# A minibinder against an Oscillospiraceae core-binding domain

The target was a core-binding (CB) domain-containing protein from Oscillospiraceae.

Target sequence: MEELFKEWLANHTTLSANSVYKYSRAIVSISNDMISEKVLSASLYTITSSGDLTPLIKEIYSNASFMQKDKRGNKMYSNALNHYYDFLKER

Starting binder: NPPGKPESQMTPDERREYRQDQRMAKQADPVVRRIYLESMLRNALAAGKKGAREARRARRQLAELAAAQ

Backbone model:
Amino acid sequence: MEELFKEWLANHTTLSANSVYKYSRAIVSISNDMISEKVLSASLYTITSSGDLTPLIKEIYSNASFMQKDKRGNKMYSNALNHYYDFLKER
Amino acid sequence: NPPGKPESQMTPDERREYRQDQRMAKQADPVVRRIYLESMLRNALAAGKKGAREARRARRQLAELAAAQ
Repeated sequence: MEELFKEWLANHTTLSANSVYKYSRAIVSISNDMISEKVLSASLYTITSSGDLTPLIKEIYSNASFMQKDKRGNKMYSNALNHYYDFLKER
Repeated sequence: NPPGKPESQMTPDERREYRQDQRMAKQADPVVRRIYLESMLRNALAAGKKGAREARRARRQLAELAAAQ
């Protein structure tokens, strides 16, 4: 899913190549952190529908450690989740 | 790009990209944006007085989101 997501971002948004890379890798970072904290059982790139993503986003946003990291990152991680949601919704 | 850098320490290109990202965050799908704001409010309230400013910001943005729908 990572390569499909990168391709979709490049073709459907005005994001720079650097931002496309940043957001695609942010999904990996979120997945690894949330698996380590047992919030997720697998990478978010295994999720193929926006309907399946929504409850996971609720659990991720309920994690205080994630919300603090997102704040320190100027919302980079929540922005990545927003883009991934839109990608899954549009595919 | 390093996360968490203050805007005053950004290059002009970094600042432009940061501002674009902030605009796009405000344009997030209402479903996901509401979940984010509700979680931000809940976490801010749990922090008590230390979270009061953030709680006020979250409430304002939730009201703005509701008014736009």

All structures and outcomes here were computed predictions, and none was confirmed by experiment.

## Helices 1 and 2 against the target

The first mutant put glutamate in place of Met24 on binder helix 1 and methionine in place of Ile35 on helix 2. Met24 had rested against the target's Leu15 and His83, and Ile35 against its Lys58 and Tyr61. The pair scored above the starting design and became the running best. Glu24 hydrogen-bonded to target Tyr23 and His83, while Met35 kept the isoleucine's partners and also reached target Thr54 and Ile57. Either the polar pairing or the wider packing could have supplied the gain.

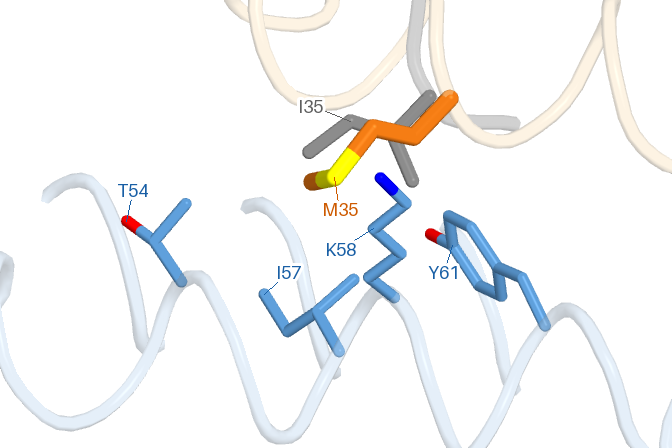
Methionine in place of Ile35 beside target Thr54, Ile57, Lys58 and Tyr61, with the old side chain gray, the new one orange and target residues blue. Throughout, dashed lines are the polar contacts of just the one model drawn; a bond that most other predictions lack is treated as absent in the text.

Next came glutamate in place of Asn1 and lysine in place of Ala25. Asn1 had only grazed target Gly73 and Met76, whereas Ala25, in helix 1, lay against target Lys75 and hydrogen-bonded through its backbone to target Asn79. This mutant scored far below the running best. Neither new residue held a steady contact, and the binder shifted on the target. A long, positive side chain probably fitted poorly beside Lys75, though the substitutions were not tested separately.

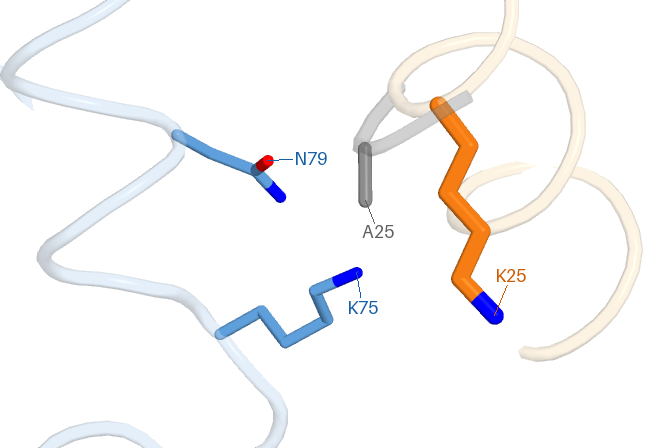
Lysine in place of Ala25, with target Lys75 and Asn79.

Serine in place of Asn43 shortened a helix 2 residue that had just brushed target Met67. The score was about level with the running best, and the substitution was not kept. Ser43 found no lasting partner, suggesting that this position contributed little.

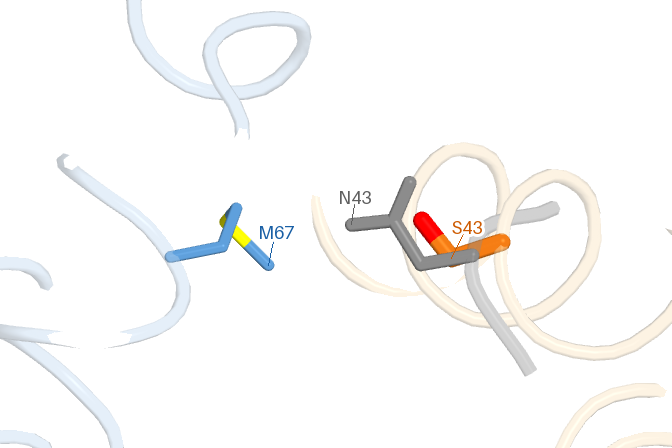
Serine in place of Asn43, near target Met67.

Glutamine in place of Met35 changed the side chain lying across target Thr54, Ile57, Lys58 and Tyr61. It scored far below the running best. Gln35 stayed against Lys58 and Tyr61 and hydrogen-bonded to the backbone of Thr54, but lost Ile57. Since glutamine is about as long as methionine, the likely problem was a polar amide on a largely nonpolar surface.

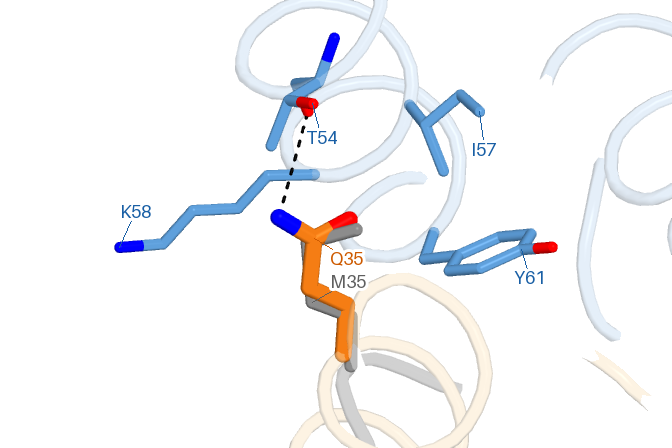
Glutamine in place of Met35, with target Thr54, Ile57, Lys58 and Tyr61.

Farther along helix 2, glutamate went in place of Met40, which had made only glancing contact with target Met67. The mutant scored above the running best and was carried forward. Glu40 formed a salt bridge with target Lys75, and the binder's Tyr36 settled against the same lysine. Exchanging a little-used hydrophobic group for a complementary charge plausibly explained the gain.

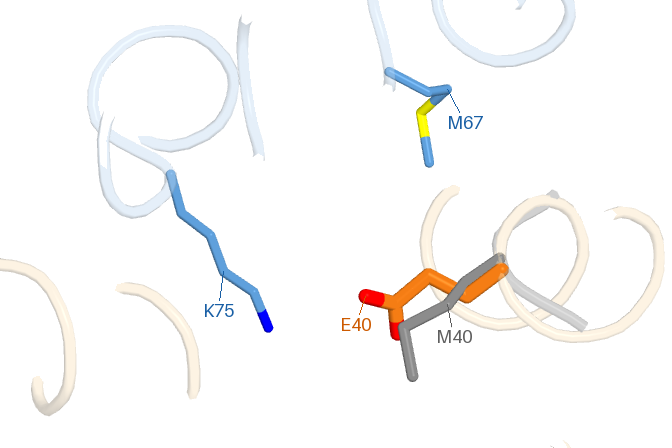
Glutamate in place of Met40, with target Met67 and Lys75.

On helix 1, glutamine was tried in place of Asp21. The aspartate had made a salt bridge to target Lys22, a hydrogen bond to target Tyr23 and a backbone hydrogen bond to target Asn79. Scoring above the running best, this mutant took its place. Gln21 gave up the salt bridge but kept the other bonds, added a side-chain hydrogen bond to Asn79 and lay against target Met76. The longer, neutral amide, able to donate as well as accept hydrogen bonds, seemed to suit this site better than a charge.

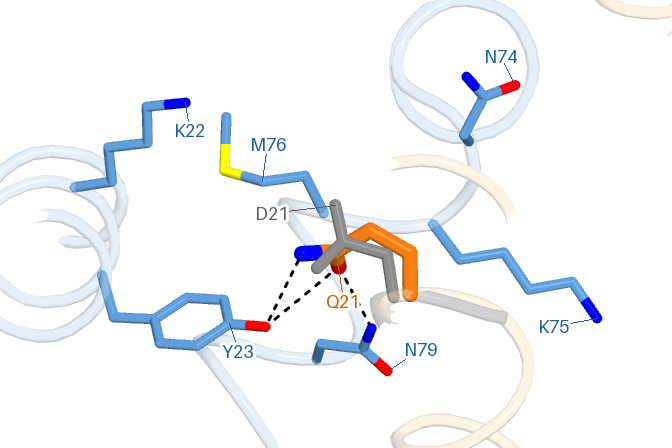
Glutamine in place of Asp21, with target Lys22, Tyr23, Met76 and Asn79 among the residues drawn.

## The connecting loop and the N-terminus

Glutamate in place of Asp29 lengthened an acid in the loop between helices 1 and 2. On the target, Asp29 had touched Tyr85, paired with Lys89, sat near the like-charged Asp86 and made a backbone hydrogen bond to Asn82. The mutant scored about the same as the running best and was set aside. Glu29 lost the backbone bond but kept the rest, so the balance of attraction and repulsion probably changed little.

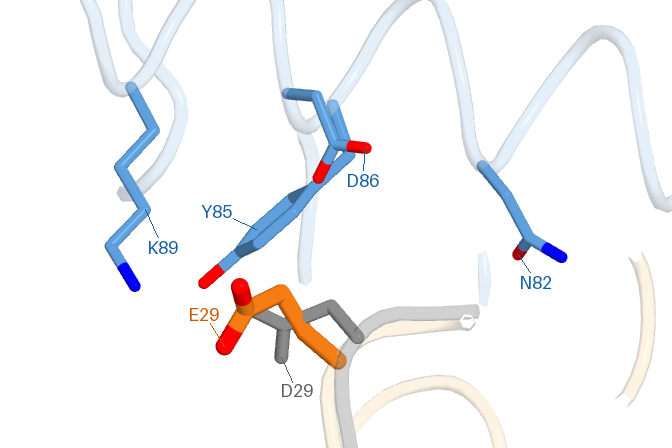
Glutamate in place of Asp29, with target Asn82, Tyr85, Asp86 and Lys89.

At the binder's N-terminus, aspartate in place of Asn1 was combined with alanine in place of Pro3. Asn1 had no stable partner by then, and Pro3 only skimmed target Lys71. The score hardly moved, and neither was retained. Both new residues grazed Lys71, and Ala3 also brushed target Arg72, contacts apparently too loose to matter.

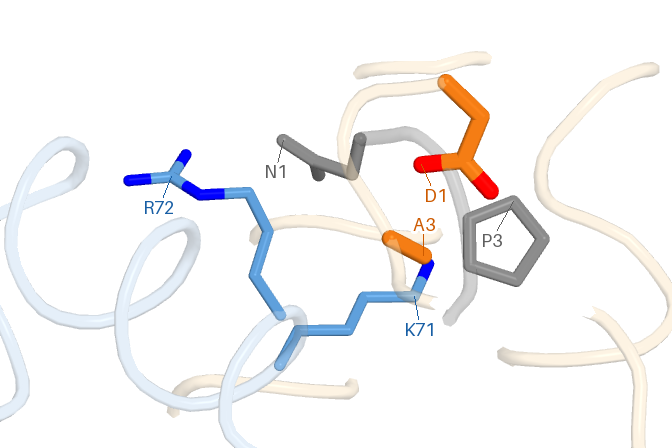
Aspartate in place of Asn1 and alanine in place of Pro3, near target Lys71 and Arg72, with the old binder laid onto the new pose.

Back in the connecting loop, valine went in place of Ala28, which sat against target Asn82. This scored far below the running best. Val28 still touched Asn82, but elsewhere binder Ala25 lost its backbone bond to target Asn79, and binder Tyr36 and Ser39 lost their packing against target Asp70 and Met67, respectively. The branched side chain may have acted as a wedge where there was room for only a methyl group, disturbing both helices.

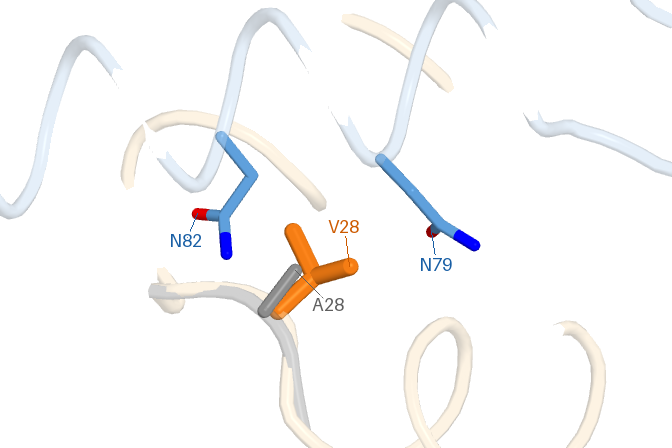
Valine in place of Ala28, with target Asn79 and Asn82.

Serine in place of Asp29 removed the charge that lay near the target's Asp86 and Lys89. The mutant scored on a par with the running best, so Asp29 stayed. Ser29 preserved the contacts with target Asn82 and Tyr85 and hydrogen-bonded to Asp86. That new bond and the relief of repulsion may have offset the lost salt bridge.

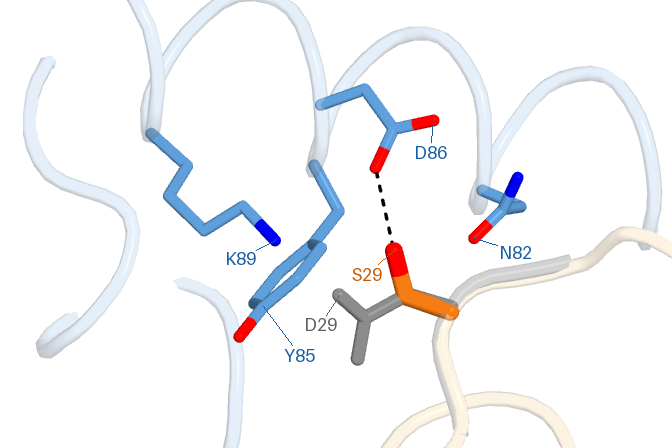
Serine in place of Asp29, with target Asn82, Tyr85, Asp86 and Lys89.

## Around target Tyr61 and Tyr23, and the rim

Phenylalanine in place of Tyr36 took the hydroxyl off a helix 2 ring that lay among target Tyr61, Met67, Asp70 and Ser78 and hydrogen-bonded to Asp70. The score was essentially unchanged, and tyrosine was kept. Phe36 lost Asp70 but held the other partners and touched target Lys75, suggesting that the hydroxyl was dispensable.

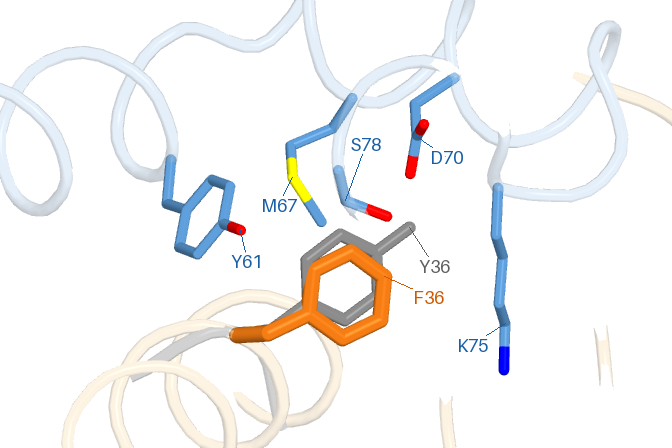
Phenylalanine in place of Tyr36, with target Tyr61, Met67, Asp70, Lys75 and Ser78.

Another mutant restored aspartate in place of Gln21 and put glycine in place of Ala25. Gln21 had engaged target Tyr23, Met76 and Asn79, and the backbone of Ala25 had also bonded to Asn79. Together they scored far below the running best. Asp21 lacked the Met76 contact and the side-chain bond to Asn79, while Gly25 scarcely reached that asparagine. Undoing the earlier gain probably explained part of the drop, and glycine may have added to it by loosening helix 1, but it was never tried alone.

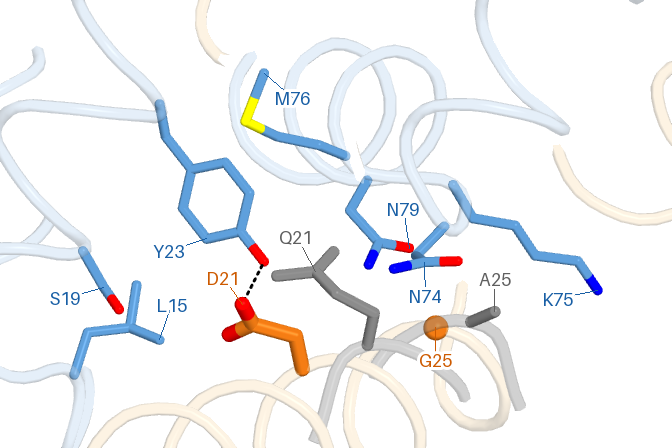
Aspartate in place of Gln21 and glycine in place of Ala25, with target residues including Tyr23, Met76 and Asn79.

Phenylalanine in place of Met10 altered a binder loop residue in faint contact with target Asn74. It scored roughly even with the running best and was dropped. The ring made no persistent contact, so the added hydrophobic surface presumably went unused.

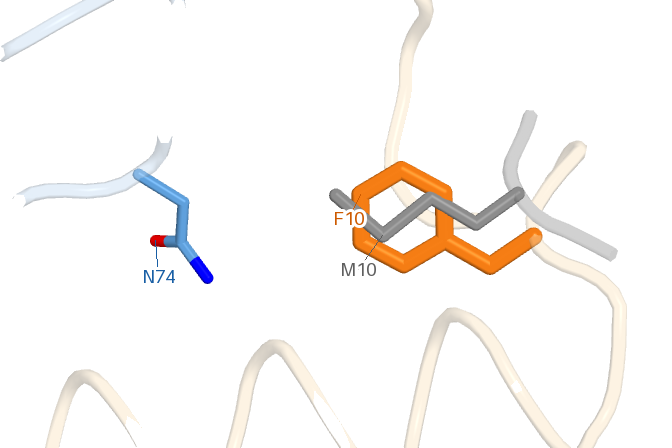
Phenylalanine in place of Met10, near target Asn74.

Asparagine in place of Glu24 was then paired with isoleucine in place of Met35. Glu24 had linked target Tyr23 and His83, and Met35 had spanned target Thr54, Ile57, Lys58 and Tyr61. The combination scored below the running best. Asn24 bonded only to Tyr23, and Ile35 covered only Lys58 and Tyr61. Both side chains had less reach, and either or both could have caused the loss.

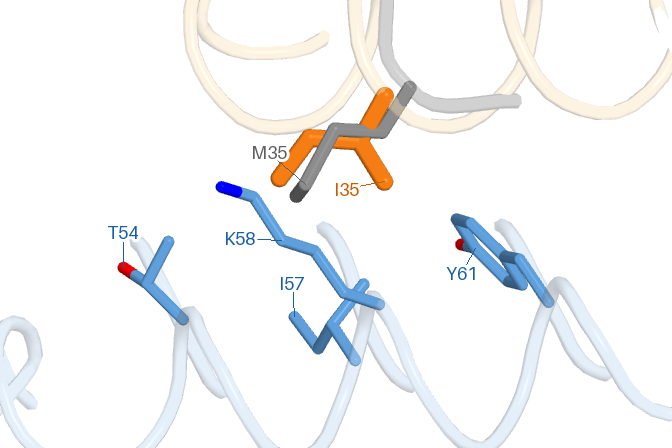
Isoleucine in place of Met35, with target Thr54, Ile57, Lys58 and Tyr61.

With valine in place of Tyr36, a small branched group replaced the ring that met target Tyr61, Met67, Asp70 and Ser78. The score fell far below that of the running best. Val36 reached only Tyr61. The salt bridge from binder Glu40 to target Lys75, which had lapsed in the running best, returned without making up the difference. Hydrophobic character alone was apparently insufficient here.

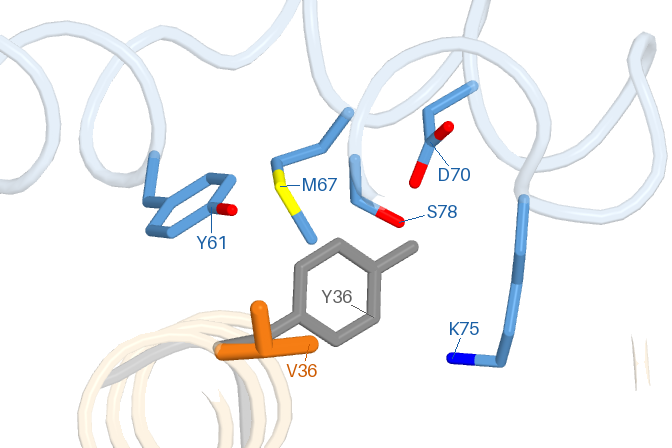
Valine in place of Tyr36, with target Tyr61, Met67, Asp70, Lys75 and Ser78.

Aspartate in place of Glu24 shortened the acid that hydrogen-bonded to target Tyr23 and His83 and leaned on that tyrosine. This mutant scored below the running best. Asp24 kept the hydrogen bonds but rested against target Asn79 instead of Tyr23. With the charge unchanged, the extra methylene of glutamate seemed to matter, perhaps for packing or for bond geometry.

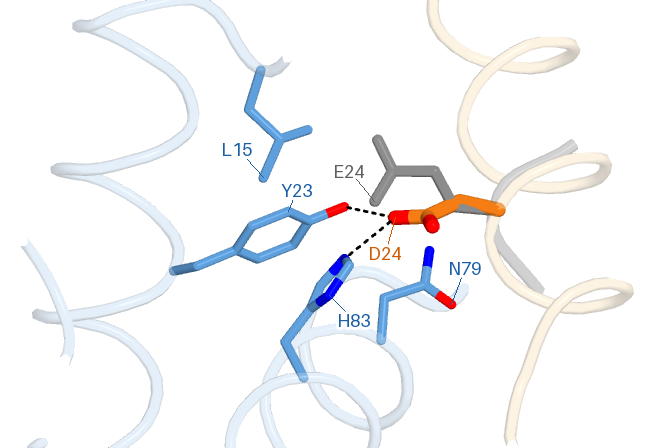
Aspartate in place of Glu24, with target Leu15, Tyr23, Asn79 and His83.

Aspartate in place of Glu24 came up again, now with valine in place of Gly4, a binder loop residue at the edge of target Arg72. The pair scored below the running best. Val4 remained just as marginal, and Asp24 bonded to target Tyr23 and touched target Asn79 but missed target His83. Because aspartate alone had given a similar result, it was the likelier cause.

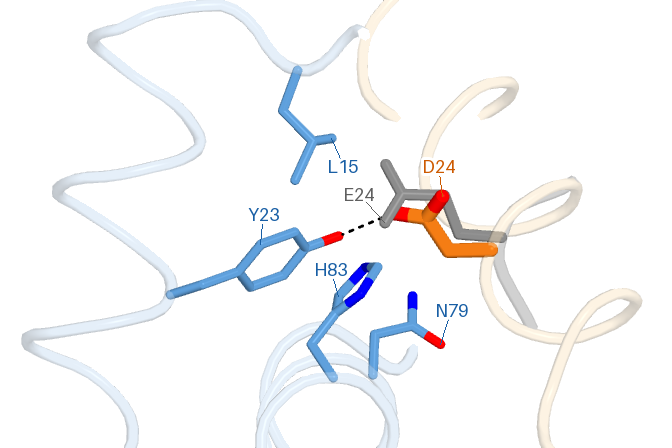
Aspartate in place of Glu24 in the double mutant, with target Leu15, Tyr23, Asn79 and His83.

Alanine in place of Tyr36 left a methyl group facing the ring's partners, target Tyr61, Met67, Asp70 and Ser78. It scored far below the running best. Like valine, Ala36 touched only Tyr61, and the bridge from binder Glu40 to target Lys75 again reappeared. Set beside the tolerated phenylalanine, these losses pointed to a need for a large ring to fill the site.

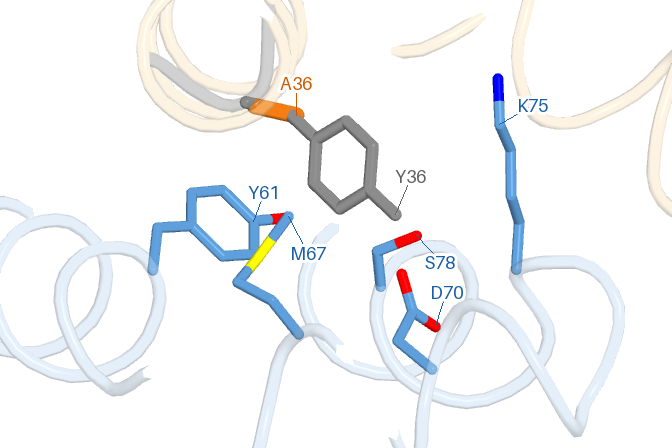
Alanine in place of Tyr36, with target Tyr61, Met67, Asp70, Lys75 and Ser78.

On helix 3, arginine in place of Glu54 reversed the charge of a residue that had formed a salt bridge with target Lys71. The mutant scored about level with the running best and was not adopted. Arg54 put a positive charge close to that lysine, so the contacts did not explain the lack of a penalty. The pairing may simply have been worth little, as is common for salt bridges exposed to water.

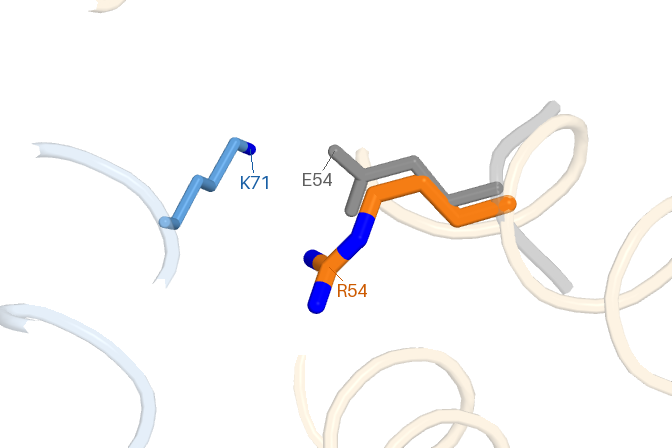
Arginine in place of Glu54, near target Lys71.

## The interface as a whole

The best design overall was the mutant that introduced Gln21, which also carried Glu24, Met35 and Glu40. It scored far above the starting binder, and its interface was predicted with confidence.

Final binder: NPPGKPESQMTPDERREYRQQQREAKQADPVVRRMYLESELRNALAAGKKGAREARRARRQLAELAAAQ

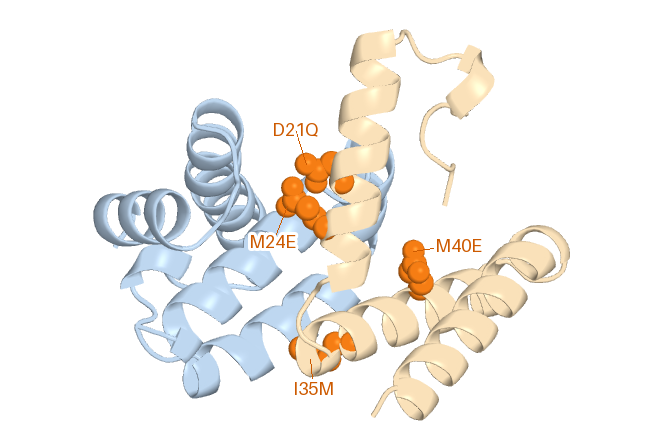
The final complex, with the target pale blue, the binder pale orange and the side chains that differ from the start as orange spheres.

On binder helix 1, the predictions favored long polar side chains: glutamine at 21 for target Tyr23, Met76 and Asn79, and glutamate at 24 for target Tyr23 and His83. On helix 2 they favored broad nonpolar contact around target Tyr61, with methionine at 35 and an aromatic ring at 36, alongside the binder's unvaried Val32 and Ser39. Glutamate was preferred to methionine at 40, although its salt bridge did not persist in the final model.

The predictions also favored keeping alanine at binder position 28 and probably at 25, which was changed only in double mutants. The substitutions tried at 10, 29, 43 and 54, and the paired change at 1 and 3, made little difference. For predicted binding, the things to avoid were extra bulk at the close-fitting alanines, aspartate at 21 or 24, a polar amide at 35 and a small side chain at 36.